# Antibody variants against ribosomal protein bS6

The target is small ribosomal subunit protein bS6 from Haemophilus ducreyi.

Target sequence: MRHYEIVFMVHPDQSEQVPAMIERYTASVTEAGGQVHRLEDWGRRQLAYPINKLHKAHYVLMNVEAPKSVIDELETNFRYNDAVLRNLIVHTKAAVKEASLMAKAKESKTTEVVAEVESKEASE

Starting Fv, numbered sequentially along each chain: VH: QVQLVQSGAEVKKPGASVKVSCKGSGYFSPDDTTHWVRQAPGQRLEWIGEIDPDDGETKYNQKFKGRVTLTVDISASTAYMELSSLRSEDTAVYYCARLLLDEETDTWYAIWGQGTLVTVSS VL: DVVMTQSPLSLPVTPGEPASISCRSSQSVTSPFGGNALNWYLQKPGQSPQLLIYGASNRASGVPDRFSGSGSGTDFTLKISRVEAEDVGVYYCMQRLFISQTFGQGTKVEIK

Folding the sequences together gives this model.
Amino acid sequence: MRHYEIVFMVHPDQSEQVPAMIERYTASVTEAGGQVHRLEDWGRRQLAYPINKLHKAHYVLMNVEAPKSVIDELETNFRYNDAVLRNLIVHTKAAVKEASLMAKAKESKTTEVVAEVESKEASE
Amino acid sequence: QVQLVQSGAEVKKPGASVKVSCKGSGYFSPDDTTHWVRQAPGQRLEWIGEIDPDDGETKYNQKFKGRVTLTVDISASTAYMELSSLRSEDTAVYYCARLLLDEETDTWYAIWGQGTLVTVSS
Amino acid sequence: DVVMTQSPLSLPVTPGEPASISCRSSQSVTSPFGGNALNWYLQKPGQSPQLLIYGASNRASGVPDRFSGSGSGTDFTLKISRVEAEDVGVYYCMQRLFISQTFGQGTKVEIK
């Protein structure tokens, strides 16, 4: 068992497949005796540059503890799934359970009270 | 040739609302997210938010959440920004922008509206 | 949340000479796939902004090749290899990795 961080990008027109993909990949990990330590569905995000002429993609982050054989299977599944545009799998030293910076930024979508804004126009 | 044409300047009192329109010339693509940016006199650019016309999803700068509403009318090729509970510090030029793909080079370019001056004074 | 800090804030230049503008972010703006969500804009006097560079190093369509961008993570640089008179204005870096997108303070480039 080793620790991995997995990010994959799904074509934005195929966002509705993401819940099923997550369920399937999670099952592959747990059925092999592994564990999913963090799972974040980042939703559709604007890209930094065009990929396949797209402006956006649906991102998913997973931190798992799994045998290499499960990781090899996931890589194969990503390769054969036309909805997956990119994937990145990186070995990590330990379990990662804390929310990512991307998840914390998503939490900032909550409405803010206008009265909290101090006047910044103290300067010209 | 795509252009963005914004509505005219507005003068408002504190506490009022303003709605700025941003009309695209010729067509409105479902993939054309509209971004809204403002600039107060002598200040830096400030991102307000964006709206994805494909699914209507909005993302807002936390500073404006609760006071800003972004909408799109696809049939009119027009995006809208409404800012409520106006204060004097909301006096700024408001811009809309879209990021487009040059398909011959696979590179992006941006188009910007001409800007809409909103003045909030008592 | 992410603070973008530009240096210098004022840059007087002689036409024909190079110019360099630095941008530092308070957090990394590198995406999971290695791209940098860092754009550069120019706002000429009295005009709307225009996009120069996206993804830290990609020139937007129609932007002259005297403009180049570099950097990764938290440190980014815009270079103008030979400044021309039409390059005067305020240059902004902007991060778009996080939902709340943020601009730097601006660097005013002027002919001296």

All structures and effects on binding are computed, not measured, and reflect a prediction model's assessment of the interface.

## Mutant 1

Heavy-chain Lys59Gln/Leu101Glu is a far poorer predicted binder than the starting reference. Glu101 forms a salt bridge with target Lys53 but gives up leucine's packing against target Pro50. Gln59 loses the hydrogen bond to the target's Arg44 backbone. Either loss could matter.

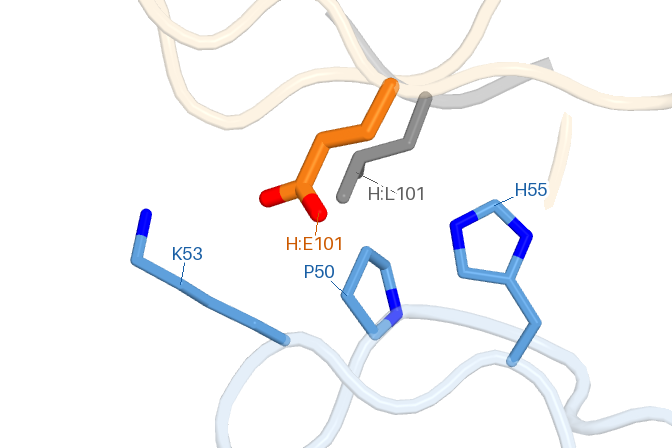
Heavy-chain Leu101Glu, old side chain gray and new orange, with target Pro50, Lys53 and His55 in blue. In every panel, a dashed line is a polar contact in that particular model; the text counts only contacts that most of the models share.

## Mutant 2

Heavy-chain Asp52Trp/Lys59Trp/Trp108Glu with light-chain Pro32Val gives a far poorer predicted binder. The model cannot place it reliably, so its contacts are unknown. The mutations remove Asp52's charge, which pairs with target Lys56, and Trp108's ring, which covers target Leu47 through Pro50 and His55.

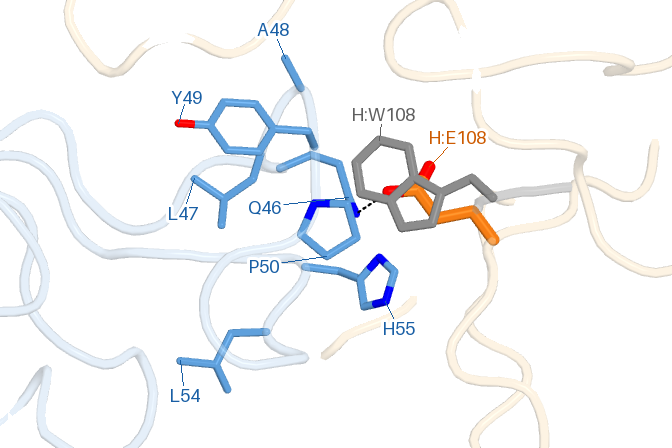
Heavy-chain Trp108Glu with target Gln46 through Pro50 and His55.

## Mutant 3

Heavy-chain Asp54Tyr/Trp108Leu is a poorer predicted binder. Tyr54 trades salt bridges to target Arg44 and Lys56 for packing and a hydrogen bond to target Glu16. Leu108 reaches only target Pro50, suggesting that leucine is too small for tryptophan's patch.

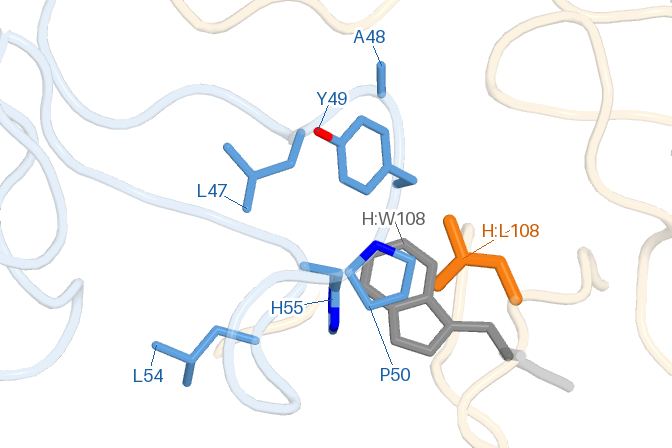
Heavy-chain Trp108Leu with target Leu47 through Pro50 and His55.

## Mutant 4

Light-chain Pro32Ile/Arg96Phe/Leu97Asp makes a comparable predicted binder, and the reference stays. Phe96 replaces a hydrogen bond to the target's Leu47 backbone with packing along target Gln46 to Ala48. Ile32 exchanges target Trp42 and Tyr59 for Leu88, while Asp97 leaves target Met102. Gains and losses may cancel.

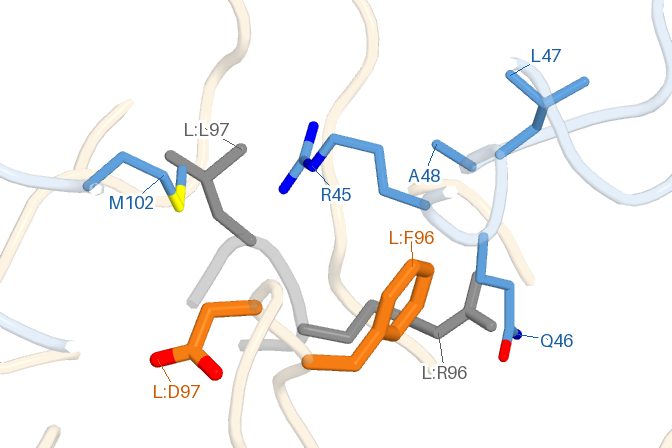
Light-chain Arg96Phe/Leu97Asp with target Arg45 through Ala48 and Met102.

## Mutant 5

Combining heavy-chain Ser29Asp with light-chain Phe98Gly yields a poorer predicted binder. Position 29 has no stable target contact either way. Glycine removes the ring resting on target Leu101 and Met102, the likelier cost.

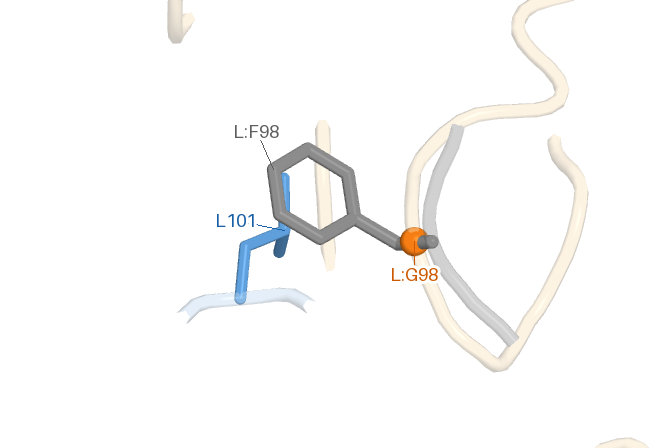
Light-chain Phe98Gly with target Leu101, the reference overlaid on the new pose.

## Mutant 6

Heavy-chain Thr58Pro/Leu101Tyr/Trp108Leu plus light-chain Phe33Leu is a poorer predicted binder. Tyr101 keeps leucine's partners, but Leu108 again holds only target Pro50. Light-chain Leu33 gains a backbone hydrogen bond to target Arg86 while losing target Phe8 and Tyr59. Reduced packing plausibly outweighs that bond.

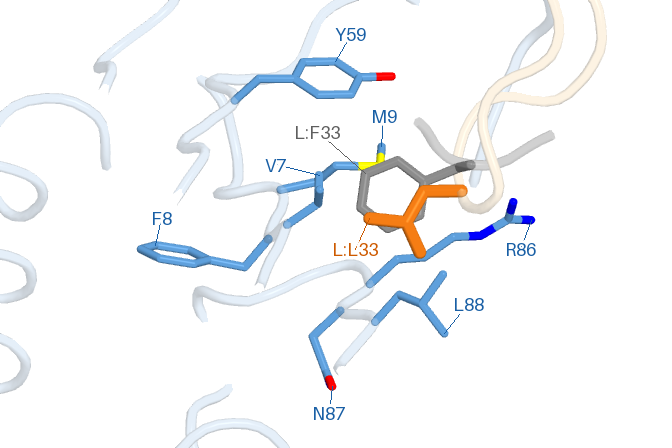
Light-chain Phe33Leu with target Val7 through Met9, Tyr59 and Arg86 through Leu88.

## Mutant 7

With light-chain Phe33Met/Tyr54Leu/Arg96Phe, the Fv is a poorer predicted binder. Met33 retains most of phenylalanine's contacts except target Tyr59, and Leu54 no longer lies against target Tyr49 and Pro50. Since Phe96 also appears in the neutral mutant 4, the two lost rings are the likelier causes.

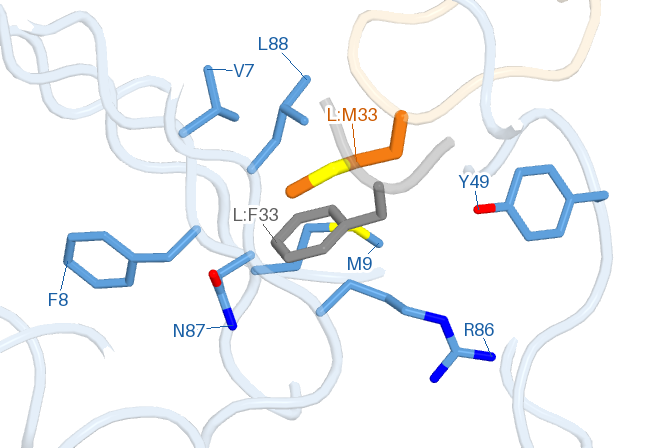
Light-chain Phe33Met with target Val7 through Met9, Tyr49 and Arg86 through Leu88.

## Mutant 8

Heavy-chain Asp32Gly/Trp108Ile and light-chain Phe33Leu/Arg96Gln produce a far poorer predicted binder. Gln96 preserves the bond to the target's Leu47 backbone, but Ile108 keeps only target Pro50 and Leu33 loses target Tyr59. These losses resemble mutant 6 and do not explain the larger drop.

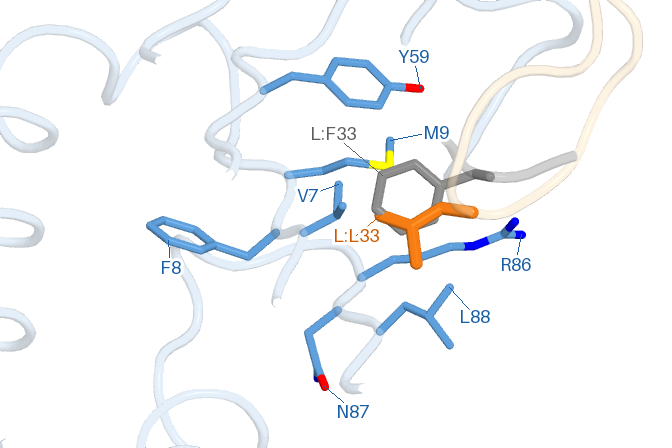
Light-chain Phe33Leu with target Val7 through Met9, Tyr59 and Arg86 through Leu88.

## Mutant 9

Heavy-chain Leu99Thr with light-chain Pro32Leu/Tyr54Met/Leu97Ile is a far poorer predicted binder. In the reference, these positions meet target His55, Trp42, Tyr49 and Met102 respectively, among others. The mutant's placement is too uncertain to show which contacts survive.

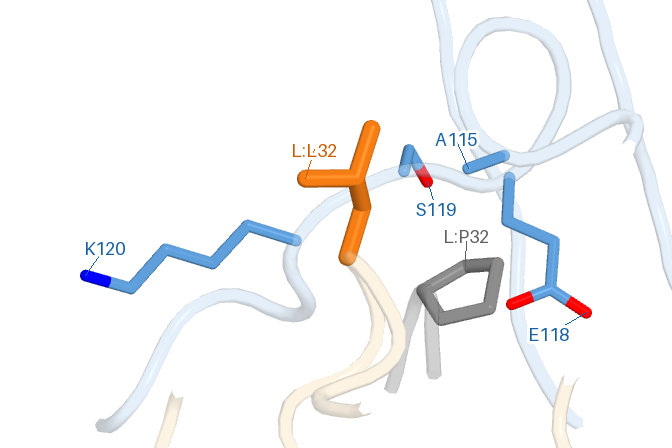
Light-chain Pro32Leu with target Ala115 and Glu118 through Lys120, the reference overlaid on the new pose.

## Mutant 10

Heavy-chain Asp54Phe/Leu100Ser results in a poorer predicted binder. Phe54 rests against target Arg44 but cannot reproduce aspartate's salt bridges, and heavy-chain Asp55 loses its own bridge to that arginine. Position 100 only grazes target His55 either way, so lost charge pairing may be responsible.

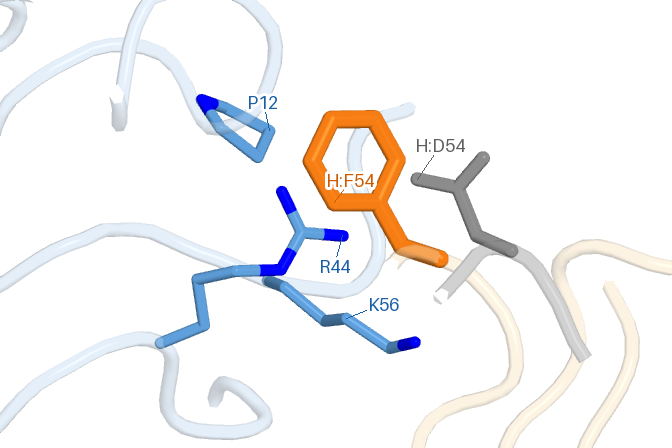
Heavy-chain Asp54Phe with target Pro12, Arg44 and Lys56.

## Mutant 11

Heavy-chain Thr33Asp/Asp55Asn with light-chain Phe98Tyr is a better predicted binder and becomes the reference. Asp33 keeps threonine's hydrogen bond to target Gln46 and adds a salt bridge to target Lys56, while Asn55 gives up one to target Arg44. Tyr98 still covers target Leu101 and Met102. The new charge pair may drive the gain, though it is not tested alone.

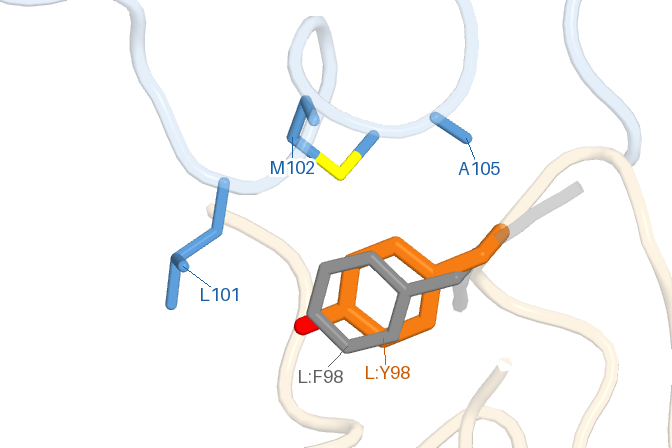
Light-chain Phe98Tyr with target Leu101, Met102 and Ala105.

## Mutant 12

Heavy-chain Asp54Tyr/Glu57Val makes a poorer predicted binder than this new reference. Tyr54 swaps its salt bridge with target Arg44 for packing and a hydrogen bond to target Glu16. Val57 loses a marginal contact with the same arginine. Removing both acids near that positive charge may be too costly.

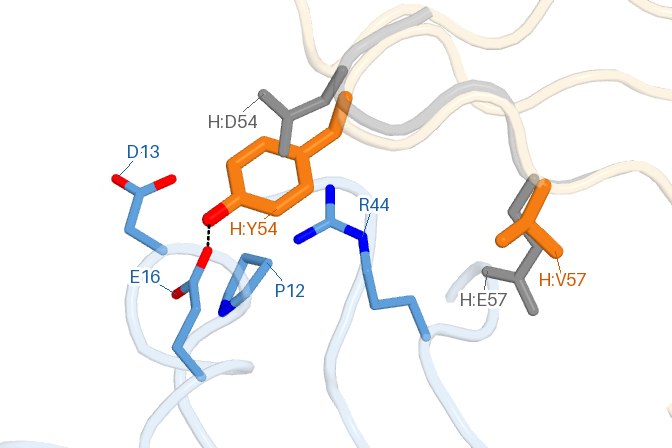
Heavy-chain Asp54Tyr/Glu57Val with target Pro12, Asp13, Glu16 and Arg44, the reference overlaid on the new pose.

## Mutant 13

Heavy-chain Trp108Leu with light-chain Gly35Asp/Arg96Thr gives a poorer predicted binder. Asp35 adds a hydrogen bond to target Tyr49 and a salt bridge to target Arg86. These apparently cannot compensate as Leu108 releases target Leu47 through Tyr49 and the short Thr96 loses hydrogen bonds to target Gln46 and Leu47.

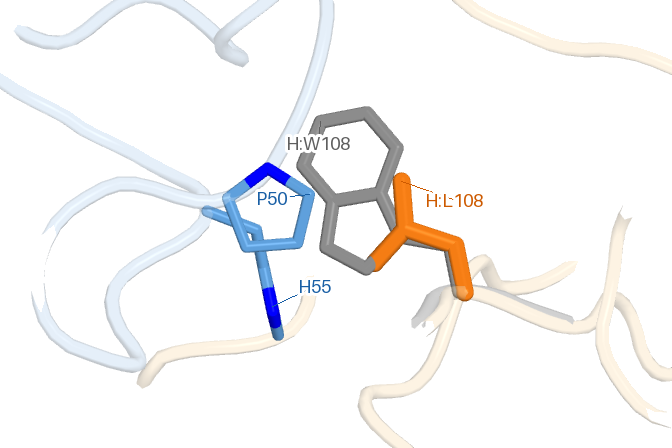
Heavy-chain Trp108Leu with target Pro50 and His55, the reference overlaid on the new pose.

## Mutant 14

Heavy-chain Asp54Tyr and light-chain Ser31Asp/Asn36Asp/Asn58Tyr yield a better predicted binder, and all carry forward. Tyr58 packs against target Tyr49, which asparagine only brushes, while both new aspartates make little contact. Heavy-chain Tyr54 bonds to target Glu16 just as in mutant 12, so the difference may lie in the light-chain mutations or in retaining heavy-chain Glu57.

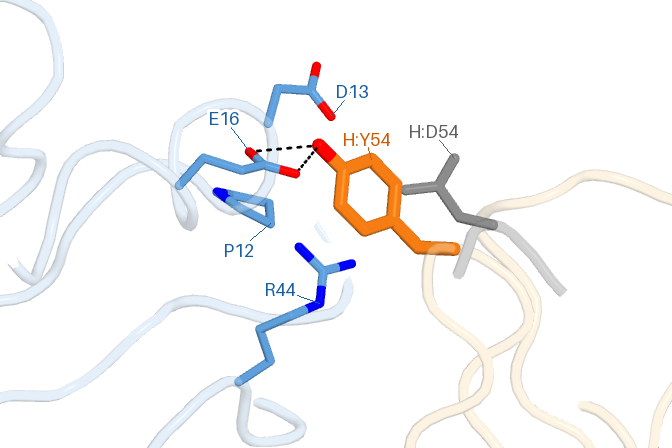
Heavy-chain Asp54Tyr with target Pro12, Asp13, Glu16 and Arg44.

## Mutant 15

Heavy-chain Gly56Asn with light-chain Ala37Phe is a slightly better predicted binder and becomes the reference. Position 56 has no stable target contact either way. Phe37 reaches across target Leu47 and Ala48, where alanine scarcely touches, possibly explaining the small gain. Light-chain Asp31 gains a hydrogen bond to target Tyr59, while heavy-chain Asp33 loses its bond to target Gln46.

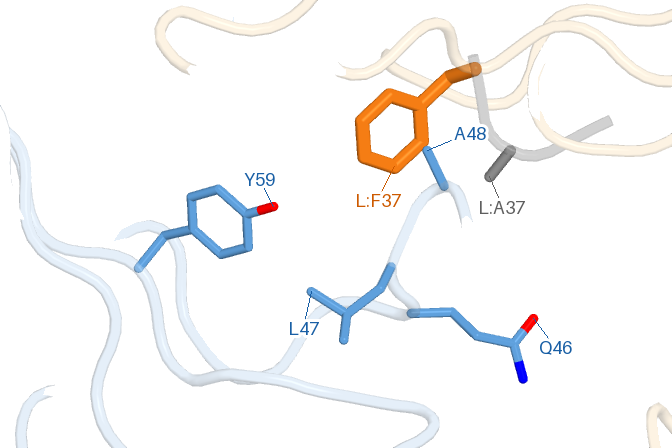
Light-chain Ala37Phe with target Gln46 through Ala48 and Tyr59.

## What the predictions favor

Mutant 15 is the best overall, a far better predicted binder than the start, with a confidently modelled interface. It carries heavy-chain Thr33Asp/Asp54Tyr/Asp55Asn/Gly56Asn and light-chain Ser31Asp/Asn36Asp/Ala37Phe/Asn58Tyr/Phe98Tyr.

Final sequence: VH: QVQLVQSGAEVKKPGASVKVSCKGSGYFSPDDDTHWVRQAPGQRLEWIGEIDPYNNETKYNQKFKGRVTLTVDISASTAYMELSSLRSEDTAVYYCARLLLDEETDTWYAIWGQGTLVTVSS VL: DVVMTQSPLSLPVTPGEPASISCRSSQSVTDPFGGDFLNWYLQKPGQSPQLLIYGASYRASGVPDRFSGSGSGTDFTLKISRVEAEDVGVYYCMQRLYISQTFGQGTKVEIK

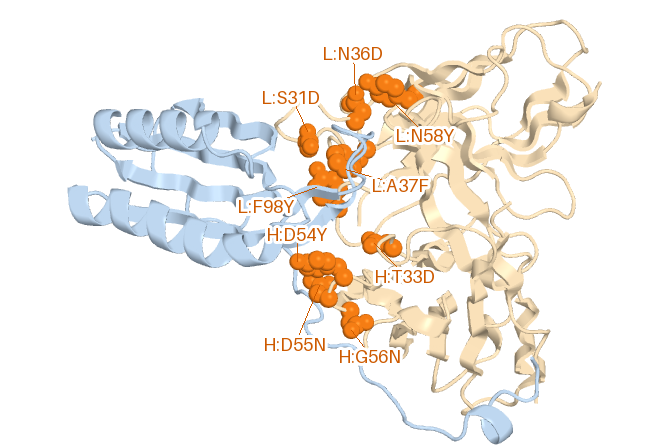
The final complex, target pale blue and binder pale orange, with side chains that differ from the start as orange spheres.

The predictions favor aromatic cover over the target's Leu47 to Pro50 loop, supplied by heavy-chain Trp108 and light-chain Phe37, Tyr54 and Tyr58. They also favor light-chain Phe33 against the target strands bearing Val7, Tyr59 and Leu88, and a ring at light-chain position 98 against target Leu101 and Met102.

Acids suit the target's basic residues: heavy-chain Asp33 and Asp52 pair with target Lys56, Asp52 also with target Arg44, and heavy-chain Glu103 and Asp106 with target Lys53. Heavy-chain Lys59 and light-chain Arg96 reach the target backbone, while heavy-chain Leu99 and Leu101 add nonpolar packing. Tyrosine at heavy-chain position 54 appears in both better and poorer predicted binders.

Every mutant combines mutations, so individual effects remain inferences. Still, the predictions argue against replacing heavy-chain Trp108 or light-chain Phe33, Tyr54 or Tyr98 with nonaromatic residues, and against removing heavy-chain Asp54 and Glu57 together.